The target is a cytidine deaminase from Bacteroidota, possibly a single domain of it: MITKDFHIQYVEYSWEEFAMLPEHQLYEVAHQAAVQAYAPYSGFHVGAAIQLDDGRVFWASNQENKAYPSGICAERAVIYYVQANYPGQTIQKLLLVANHESLQTDEPVYPCGACRQVLVEAEERQKSPIEIWMTGKNRVHQVQSCSDLLPLKFIL

The starting design is a 79-residue minibinder: GKKKIIKKLFDYYFKRFKKARKRADKRPKSDPESIKRLDKYIKLLENAENGSPEEKEKALREIYKDLGFSKFFERLLKQ

Backbone model:
């Protein structure tokens, strides 16, 4: 029997530190995108902003459906838009904002498992890491690659 | 201060755009608009590389204007 370990690093920024980073630009975009979310079932208004490696920024919000499989998370919506319309471009980073009227969003909100798989495959397709920035009202967590959110990932 | 913010942003974009430009050379079909954009930004930064903080700020301002984020850049400098 052999015990093995994973070593995964994430960065934590205070909000004050994050406000001075260029990535705060993506927060402003994602925050505005979250206003346009359709979330009558969960109450979570999620915005996602991506930046291509040439600096261009795209965004989307979650659009829920009473038949849940017909809904789409913010990150999937923006990734699929970019992949469909700019298939030769590299996604450099993605930033998430989540707001809820009654629940606290002081801590970062992370992608769900299904969206983590979408992110990992997008990273594999482009053969370049995608930074993931997960914001909360008090602090921001950042990983250098989507693969760090999904250890022992589904891959052949 | 403002000069420290400018230096950090300059080094950040210079490194990232150069990496992106190298990556575009390895892709079988790179978007010509993306290549044109990257070449423009890298040239602006190269011309200011050994310049004053003011020259670097001018290069960054032009890049942020081209990307449509001038207001964010100005707010960042006022912090």
């Amino acid at each position: 029997m052999i015990t093995k370990d994973f070593h995964i690093q994430y960065v934590e920024y205070s909000w004050e530190e994050f406000a001075m980073l260029p990535e705060h630009q993506l927060y402003e975009v994602a925050h505005q995108a979250a206003v346009q979310a359709y979330a009558p079932y969960s109450g979570f208004h999620v915005g996602a902003a991506i930046q291509l490696d040439d600096g261009r920024v795209f965004w989307a919000s979650n659009q829920e459906n009473k038949a849940y499989p017909s809904g789409i998370c913010a990150e999937r919506a923006v990734i699929y838009y970019v992949q469909a319309n700019y298939p030769g471009q590299t996604i450099q980073k993605l930033l998430l904002v989540a707001n809820h009227e009654s629940l606290q969003t002081d801590e970062p909100v992370y992608p769900c498992g299904a969206c983590r798989q979408v992110l990992v495959e997008a990273e594999e397709r482009q053969k370049s890491p995608i930074e993931i920035w997960m914001t909360g009202k008090n602090r921001v967590h950042q990983v250098q690659s989507c693969s760090d959110l999904l250890p022992l990932k589904f891959i052949l | 201060g403002k000069k420290k913010i400018i230096k950090k942003l300059f080094d950040y974009y210079f490194k990232r755009f150069k990496k992106a430009r190298k990556r575009a050379d390895k892709r079988p079909k790179s978007d010509p608009e993306s290549i044109k954009r990257l070449d423009k930004y890298i040239k602006l930064l190269e011309n200011a590389e050994n310049g004053s903080p003011e020259e670097k700020e001018k290069a960054l301002r032009e890049i942020y204007k081209d990307l449509g984020f001038s207001k964010f850049f100005e707010r960042l400098l006022k912090q």

The binder's first two helices and their connecting loop meet a polar surface around target Asp53, Asp54, Arg56 and Gly88 to Lys93. Helix 1 also reaches target Pro22, while helix 4 lies against the target's helical stretch from Met20 to Val29. All structures and binding outcomes here are computed, not measured. Each variant is made from the best design so far, the incumbent, and compared with it.

## Variant 1

Y41L/R75K greatly reduces predicted binding. In the incumbent, Arg75 of helix 4 forms a salt bridge with target Glu28, and Tyr41 of helix 2 grazes target Asp54. Lysine keeps the charge but offers less reach and fewer hydrogen bonds. The variant has no reliable pose, so either change could be responsible.

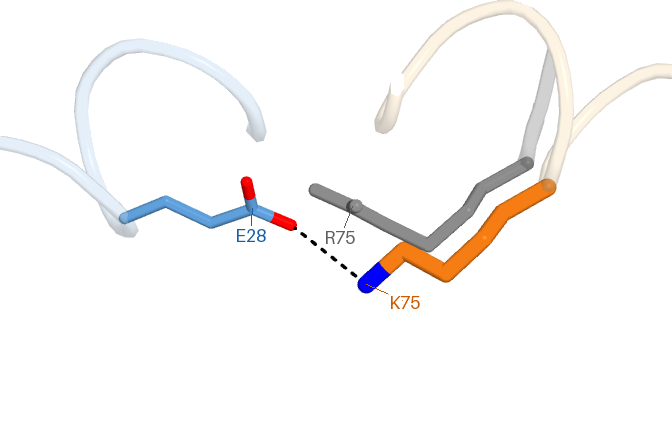
R75K beside target Glu28, with the old side chain gray, the new one orange and the target's residue blue. Here and below, any dashes link polar atoms that lie close in one sampled model; the text goes by what most predictions agree on, which may be fewer bonds.

## Variant 2

With A20I/L38V, the design is far less likely to bind, by the model. Binder Ala20 and Leu38 rest on target Asp53 and Asp54, respectively. Isoleucine may crowd this loop while the shorter valine withdraws from it, though no dependable pose confirms this.

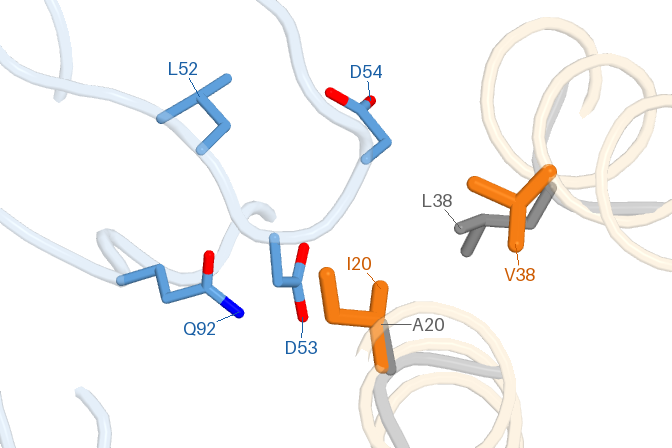
A20I/L38V laid onto the earlier pose, near target Asp53 and Asp54.

## Variant 3

R27Q/F72Y leaves predicted binding essentially unchanged, and the incumbent stays. In the binder's loop, Arg27 gives up a salt bridge to target Asp53 and hydrogen bonds to Gly88 and Thr90, and Gln27 bonds to the target's Gln126 backbone instead. On helix 4, Tyr72 preserves the ring's packing against target His24, Gln25 and Glu28 and adds a hydrogen bond to the Gln25 backbone. The changes may each be neutral, or they may cancel.

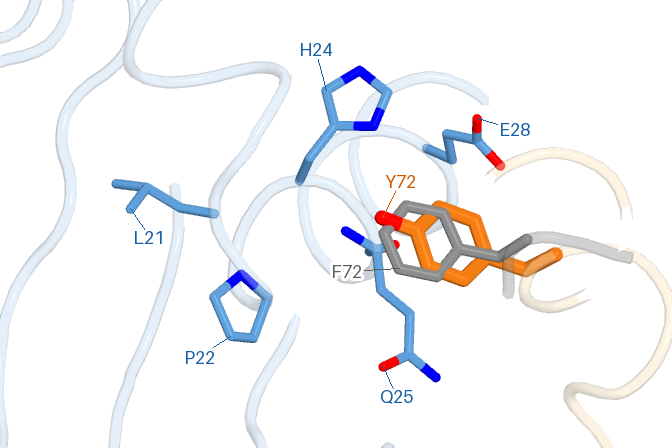
F72Y against target His24, Gln25 and Glu28.

## Variant 4

Y12I/R16L/L67D is expected to reduce affinity sharply. Aliphatic side chains on helix 1 cannot reproduce the hydrogen bonds from Tyr12 to target Glu23 and Lys93, or the polar links from Arg16 to target Gln92 and Glu131. Helix 3 also acquires a charge where Leu67 touches target Gly55. Any of these could explain why the variant cannot be placed confidently.

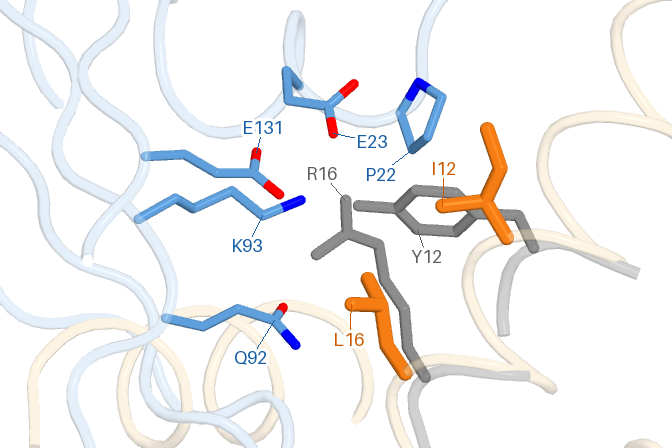
R16L and Y12I laid onto the earlier pose, near target Glu23, Gln92, Lys93 and Glu131.

## Variant 5

Predicted binding is reduced for R16Y/R37W/F69L. Binder Tyr16 spreads over target Gln51, Asp53, Gln92 and Lys93 and bonds to the Leu52 backbone, but loses the Glu131 salt bridge. Trp37 still lies on target Arg56, now without a like charge. On helix 4, Leu69 retains target Gln25 but loses Val29 and Val57. That lost hydrophobic packing may outweigh the gains.

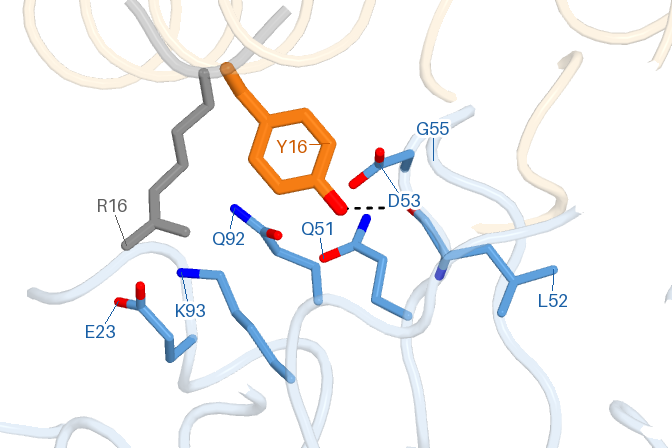
R16Y among target Gln51, Leu52, Asp53, Gln92 and Lys93.

## Variant 6

Y64F/F72L makes binding much less likely, by the model. Leucine removes the flat ring that binder Phe72 lays against target His24, Gln25 and Glu28. Tyr64, on helix 3, only brushes target Pro22 and Gln25, yet its hydroxyl may matter too. No trustworthy pose emerges to show what is lost.

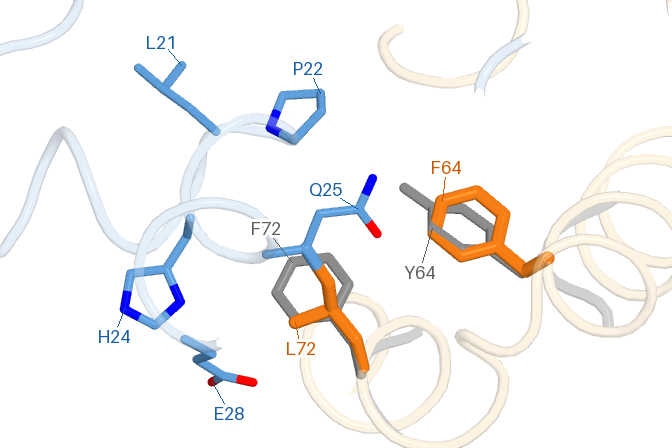
F72L and Y64F near target Pro22, His24, Gln25 and Glu28.

## Variant 7

R27Q/D31N is expected to reduce affinity. Both changes neutralize the binder's loop, removing the salt bridges from Arg27 to target Asp53 and from Asp31 to target Arg56. The binder adopts a different pose, with Gln27 on target Asn138 and Asn31 bonded to target Glu16 and Glu17. The loop may therefore help set its orientation.

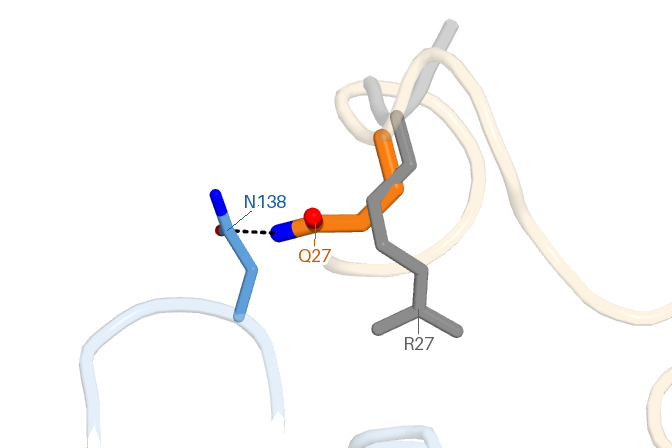
R27Q near target Asn138, with the old binder laid onto the new pose.

## Variant 8

R16E/S30A/L38I improves predicted binding and becomes the incumbent. Binder Glu16 keeps the hydrogen bond to target Gln92 and loses the Glu131 salt bridge, but no longer puts a positive charge beside target Lys93. Ile38 covers target Asp53 as well as Asp54. In the loop, Ala30 grazes target Gly88, and neighboring Asp31 gains a backbone hydrogen bond to that glycine. Charge relief and closer fit may both contribute.

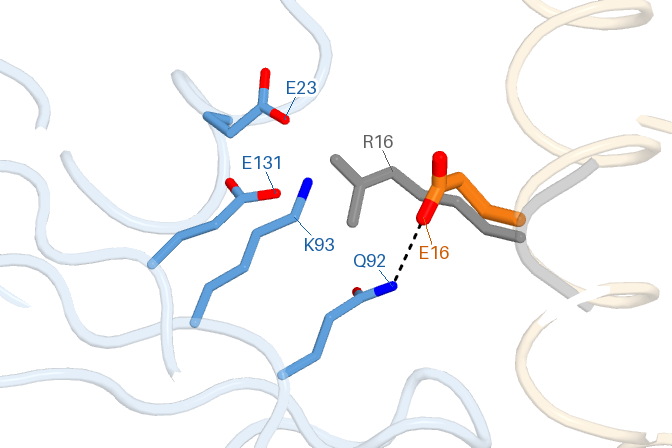
R16E beside target Gln92, Lys93 and Glu131.

## Variant 9

Predicted binding falls steeply with E16M/Y64F/F72H, and no credible pose remains. Methionine cannot replace the hydrogen bond from Glu16 to target Gln92, and histidine offers the target helix a smaller, more polar ring than Phe72. Binder Tyr64 again loses its hydroxyl, so the causes remain entangled.

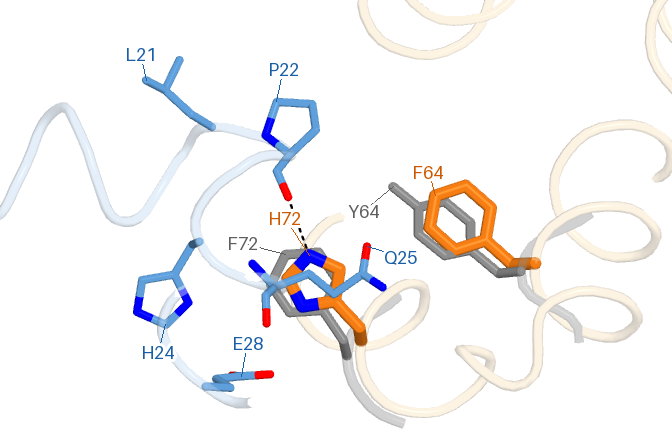
F72H and Y64F near target His24, Gln25 and Glu28.

## Variant 10

Y12R/R37W/R75Y is far less likely to bind, by the model. Arginine replaces the binder ring resting on target Pro22 and could repel target Lys93. Tyr75 cannot keep the salt bridge to target Glu28, and Trp37 adds bulk by target Asp54 and Arg56. Without a settled pose, these explanations are tentative.

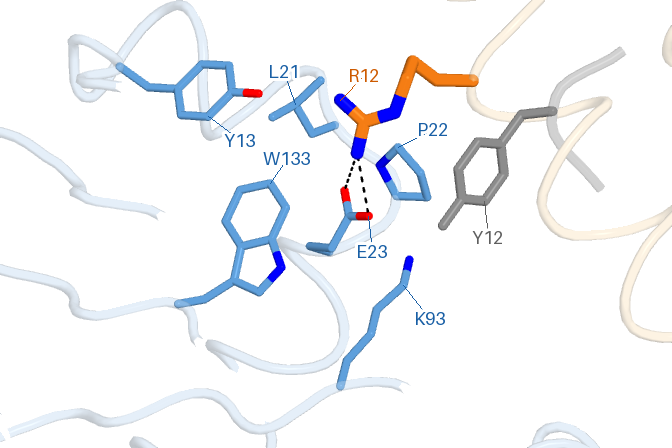
Y12R near target Pro22, Glu23 and Lys93.

## Variant 11

A large loss of affinity is expected from Y12I/F17Y/Y64F. The variant's placement is uncertain, but Ile12 lacks both the ring that covers target Pro22 and the hydroxyl suited to Glu23 and Lys93. The binder also gains a hydroxyl at position 17, by target Asp54, and loses one at 64, so no single change can be blamed.

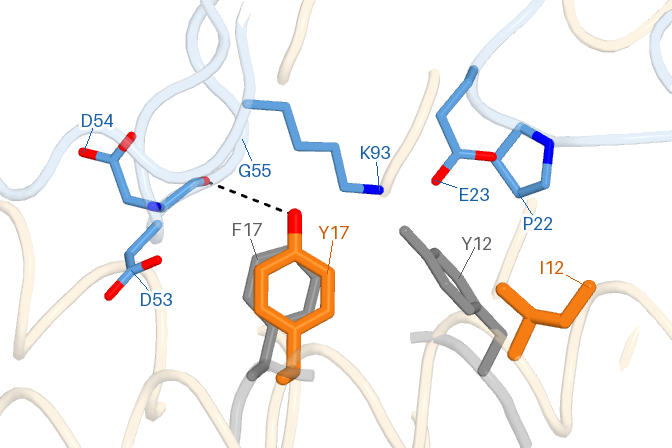
F17Y and Y12I near target Pro22, Glu23, Asp54 and Lys93.

## Variant 12

F17K/S34N/R37N strongly reduces predicted binding. All three original binder residues lie against target Asp54, and Ser34 hydrogen-bonds to both it and target Gln89. Removing the ring, enlarging the serine and shortening the arginine plausibly disrupts this close fit, although the resulting pose is too uncertain to inspect.

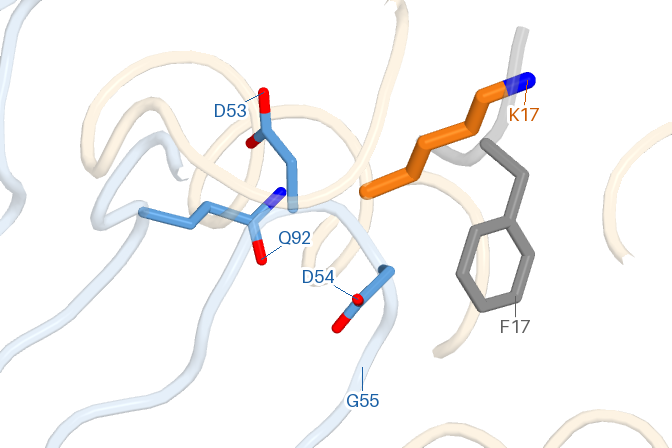
F17K laid onto the earlier pose, near target Asp53, Asp54 and Gly55.

## Variant 13

F17Y/D31A is more likely to bind, by the model, and is carried forward. Tyr17 maintains the ring contact with target Asp54. Ala31 loses a hydrogen bond to target Gln89 but keeps its packing and backbone bond with Gly88, which apparently need no carboxylate. Binder Glu33 gains a salt bridge to target Arg56, and Arg27 a hydrogen bond to target Thr90, so the benefit may come from adjustments around the loop.

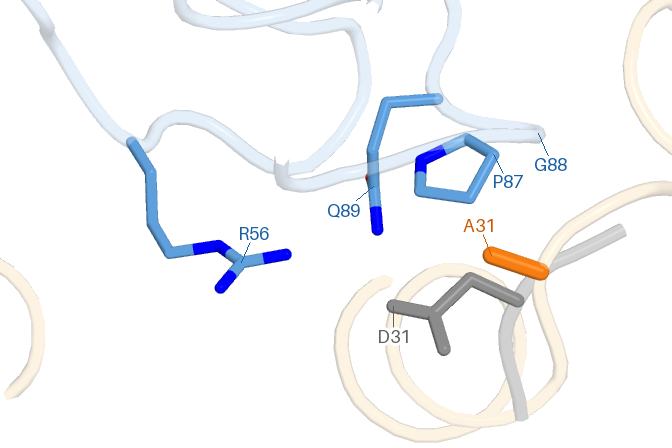
D31A beside target Arg56, Gly88 and Gln89.

## Variant 14

R23Q/L67S/F69L is expected to reduce affinity greatly and yields no convincing pose. Glutamine removes the helix 1 charge that pairs with target Asp53. The other changes shrink the binder's hydrophobic cover, at position 67 over target Gly55 and Arg56, and at 69 over target Val29 and Val57. Each is a plausible cost.

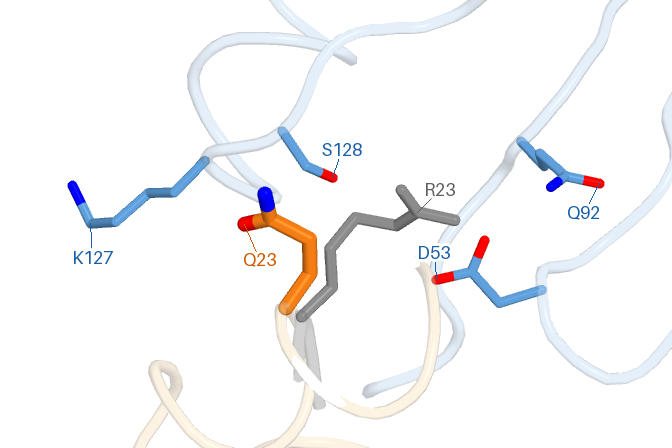
R23Q laid onto the earlier pose, near target Asp53 and Ser128.

## Variant 15

With R27Q/Y64D, predicted binding is much reduced and the pose is unresolved. The incumbent's Arg27 touches target Gly88 and bonds to Thr90. Because R27Q is tolerated in variant 3, suspicion falls on binder Asp64. The slight target contacts of Tyr64 do not explain such a loss, but its ring may support the binder's own fold.

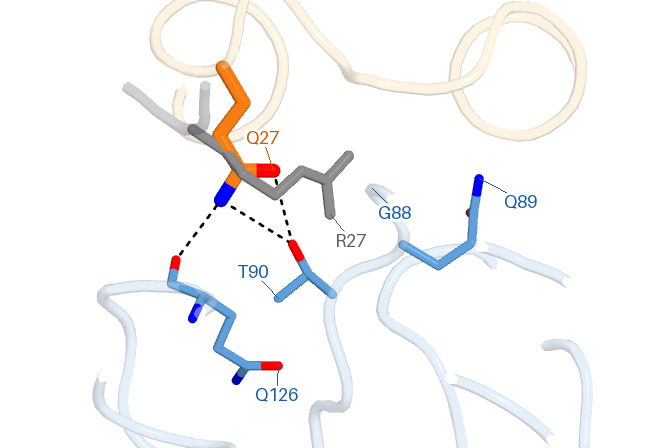
R27Q near target Gly88, Thr90 and Gln126.

## Variant 16

Y13H/F14L/L76M is expected to enhance affinity and becomes the incumbent. On helix 4, Leu76 lies against target Met20, whereas the longer, flexible Met76 reaches target Pro22, possibly a better hydrophobic fit. Neither His13 nor Leu14 on helix 1 contacts the target steadily, so any contribution from them is probably indirect. The gain comes despite the loss of binder Glu33's salt bridge to target Arg56.

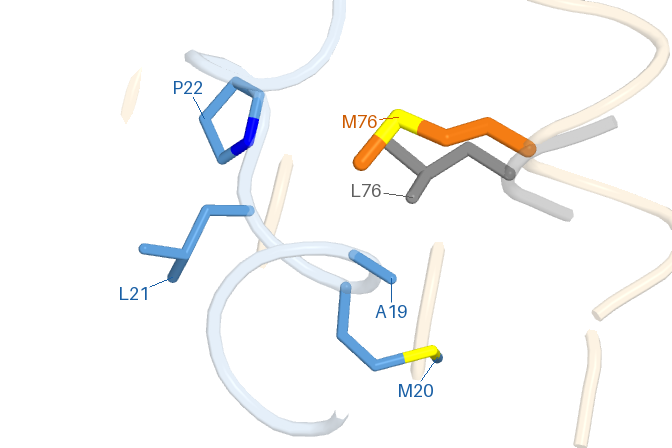
L76M beside target Met20 and Pro22.

## Variant 17

E16K/L67Y/M76L is much less likely to bind, by the model. Lys16 touches target Gln92 without hydrogen-bonding to it and may restore repulsion from Lys93. Tyr67 keeps contact with target Gly55 but loses Arg56, and Leu76 leaves target Pro22 without finding a steady partner. These losses may add up.

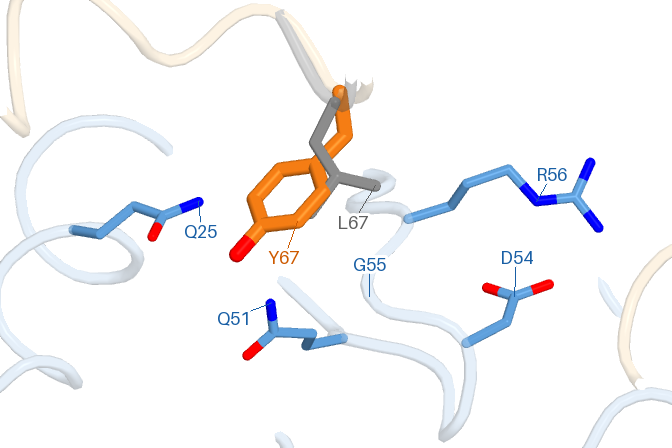
L67Y near target Gly55 and Arg56.

## The resulting design

The best design is variant 16, whose predicted binding is far better than the starting design's. It carries R16E/S30A/L38I, F17Y/D31A and Y13H/F14L/L76M.

Its sequence is: GKKKIIKKLFDYHLKEYKKARKRADKRPKAAPESIKRIDKYIKLLENAENGSPEEKEKALREIYKDLGFSKFFERMLKQ

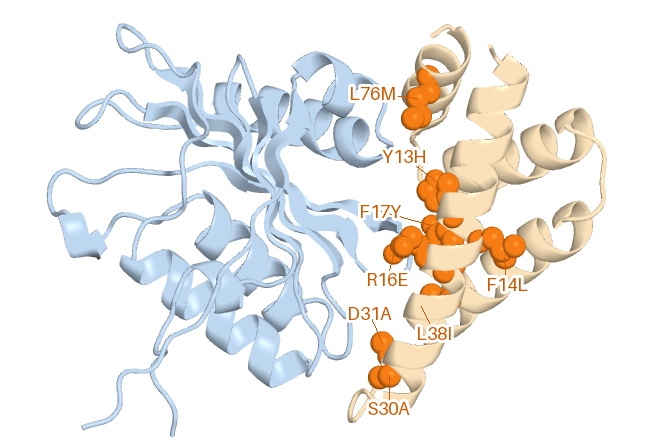
The final complex, with the target pale blue, the binder pale orange and side chains that differ from the start as orange spheres.

Every variant combines changes, so preferences at single positions are inferences. Along the target helix, the predictions favor nonpolar packing edged by polar bonds. Binder Tyr12 covers target Pro22 while bonding to Glu23 and Lys93, and binder Phe69 covers target Val29 and Val57. They are joined by phenylalanine or possibly tyrosine at binder position 72, methionine at 76, and arginine at 75 to pair with target Glu28.

Around target Asp53 and Asp54, the predictions favor a close fit from the binder: an aromatic ring at 17, small residues at 20 and 34, arginine at 23 and 37, and isoleucine at 38. Glutamate at 16 suits target Gln92 despite nearby Glu131, leucine at 67 suits target Gly55, and alanines at 30 and 31 accompany a backbone bond to target Gly88.

The predictions argue against removing the binder's rings at 12, 69 or 72, putting a positive charge at 16, or making 67 polar. They also favor keeping binder Tyr64: although it hardly meets the target, every variant that replaces it is predicted to bind far less well.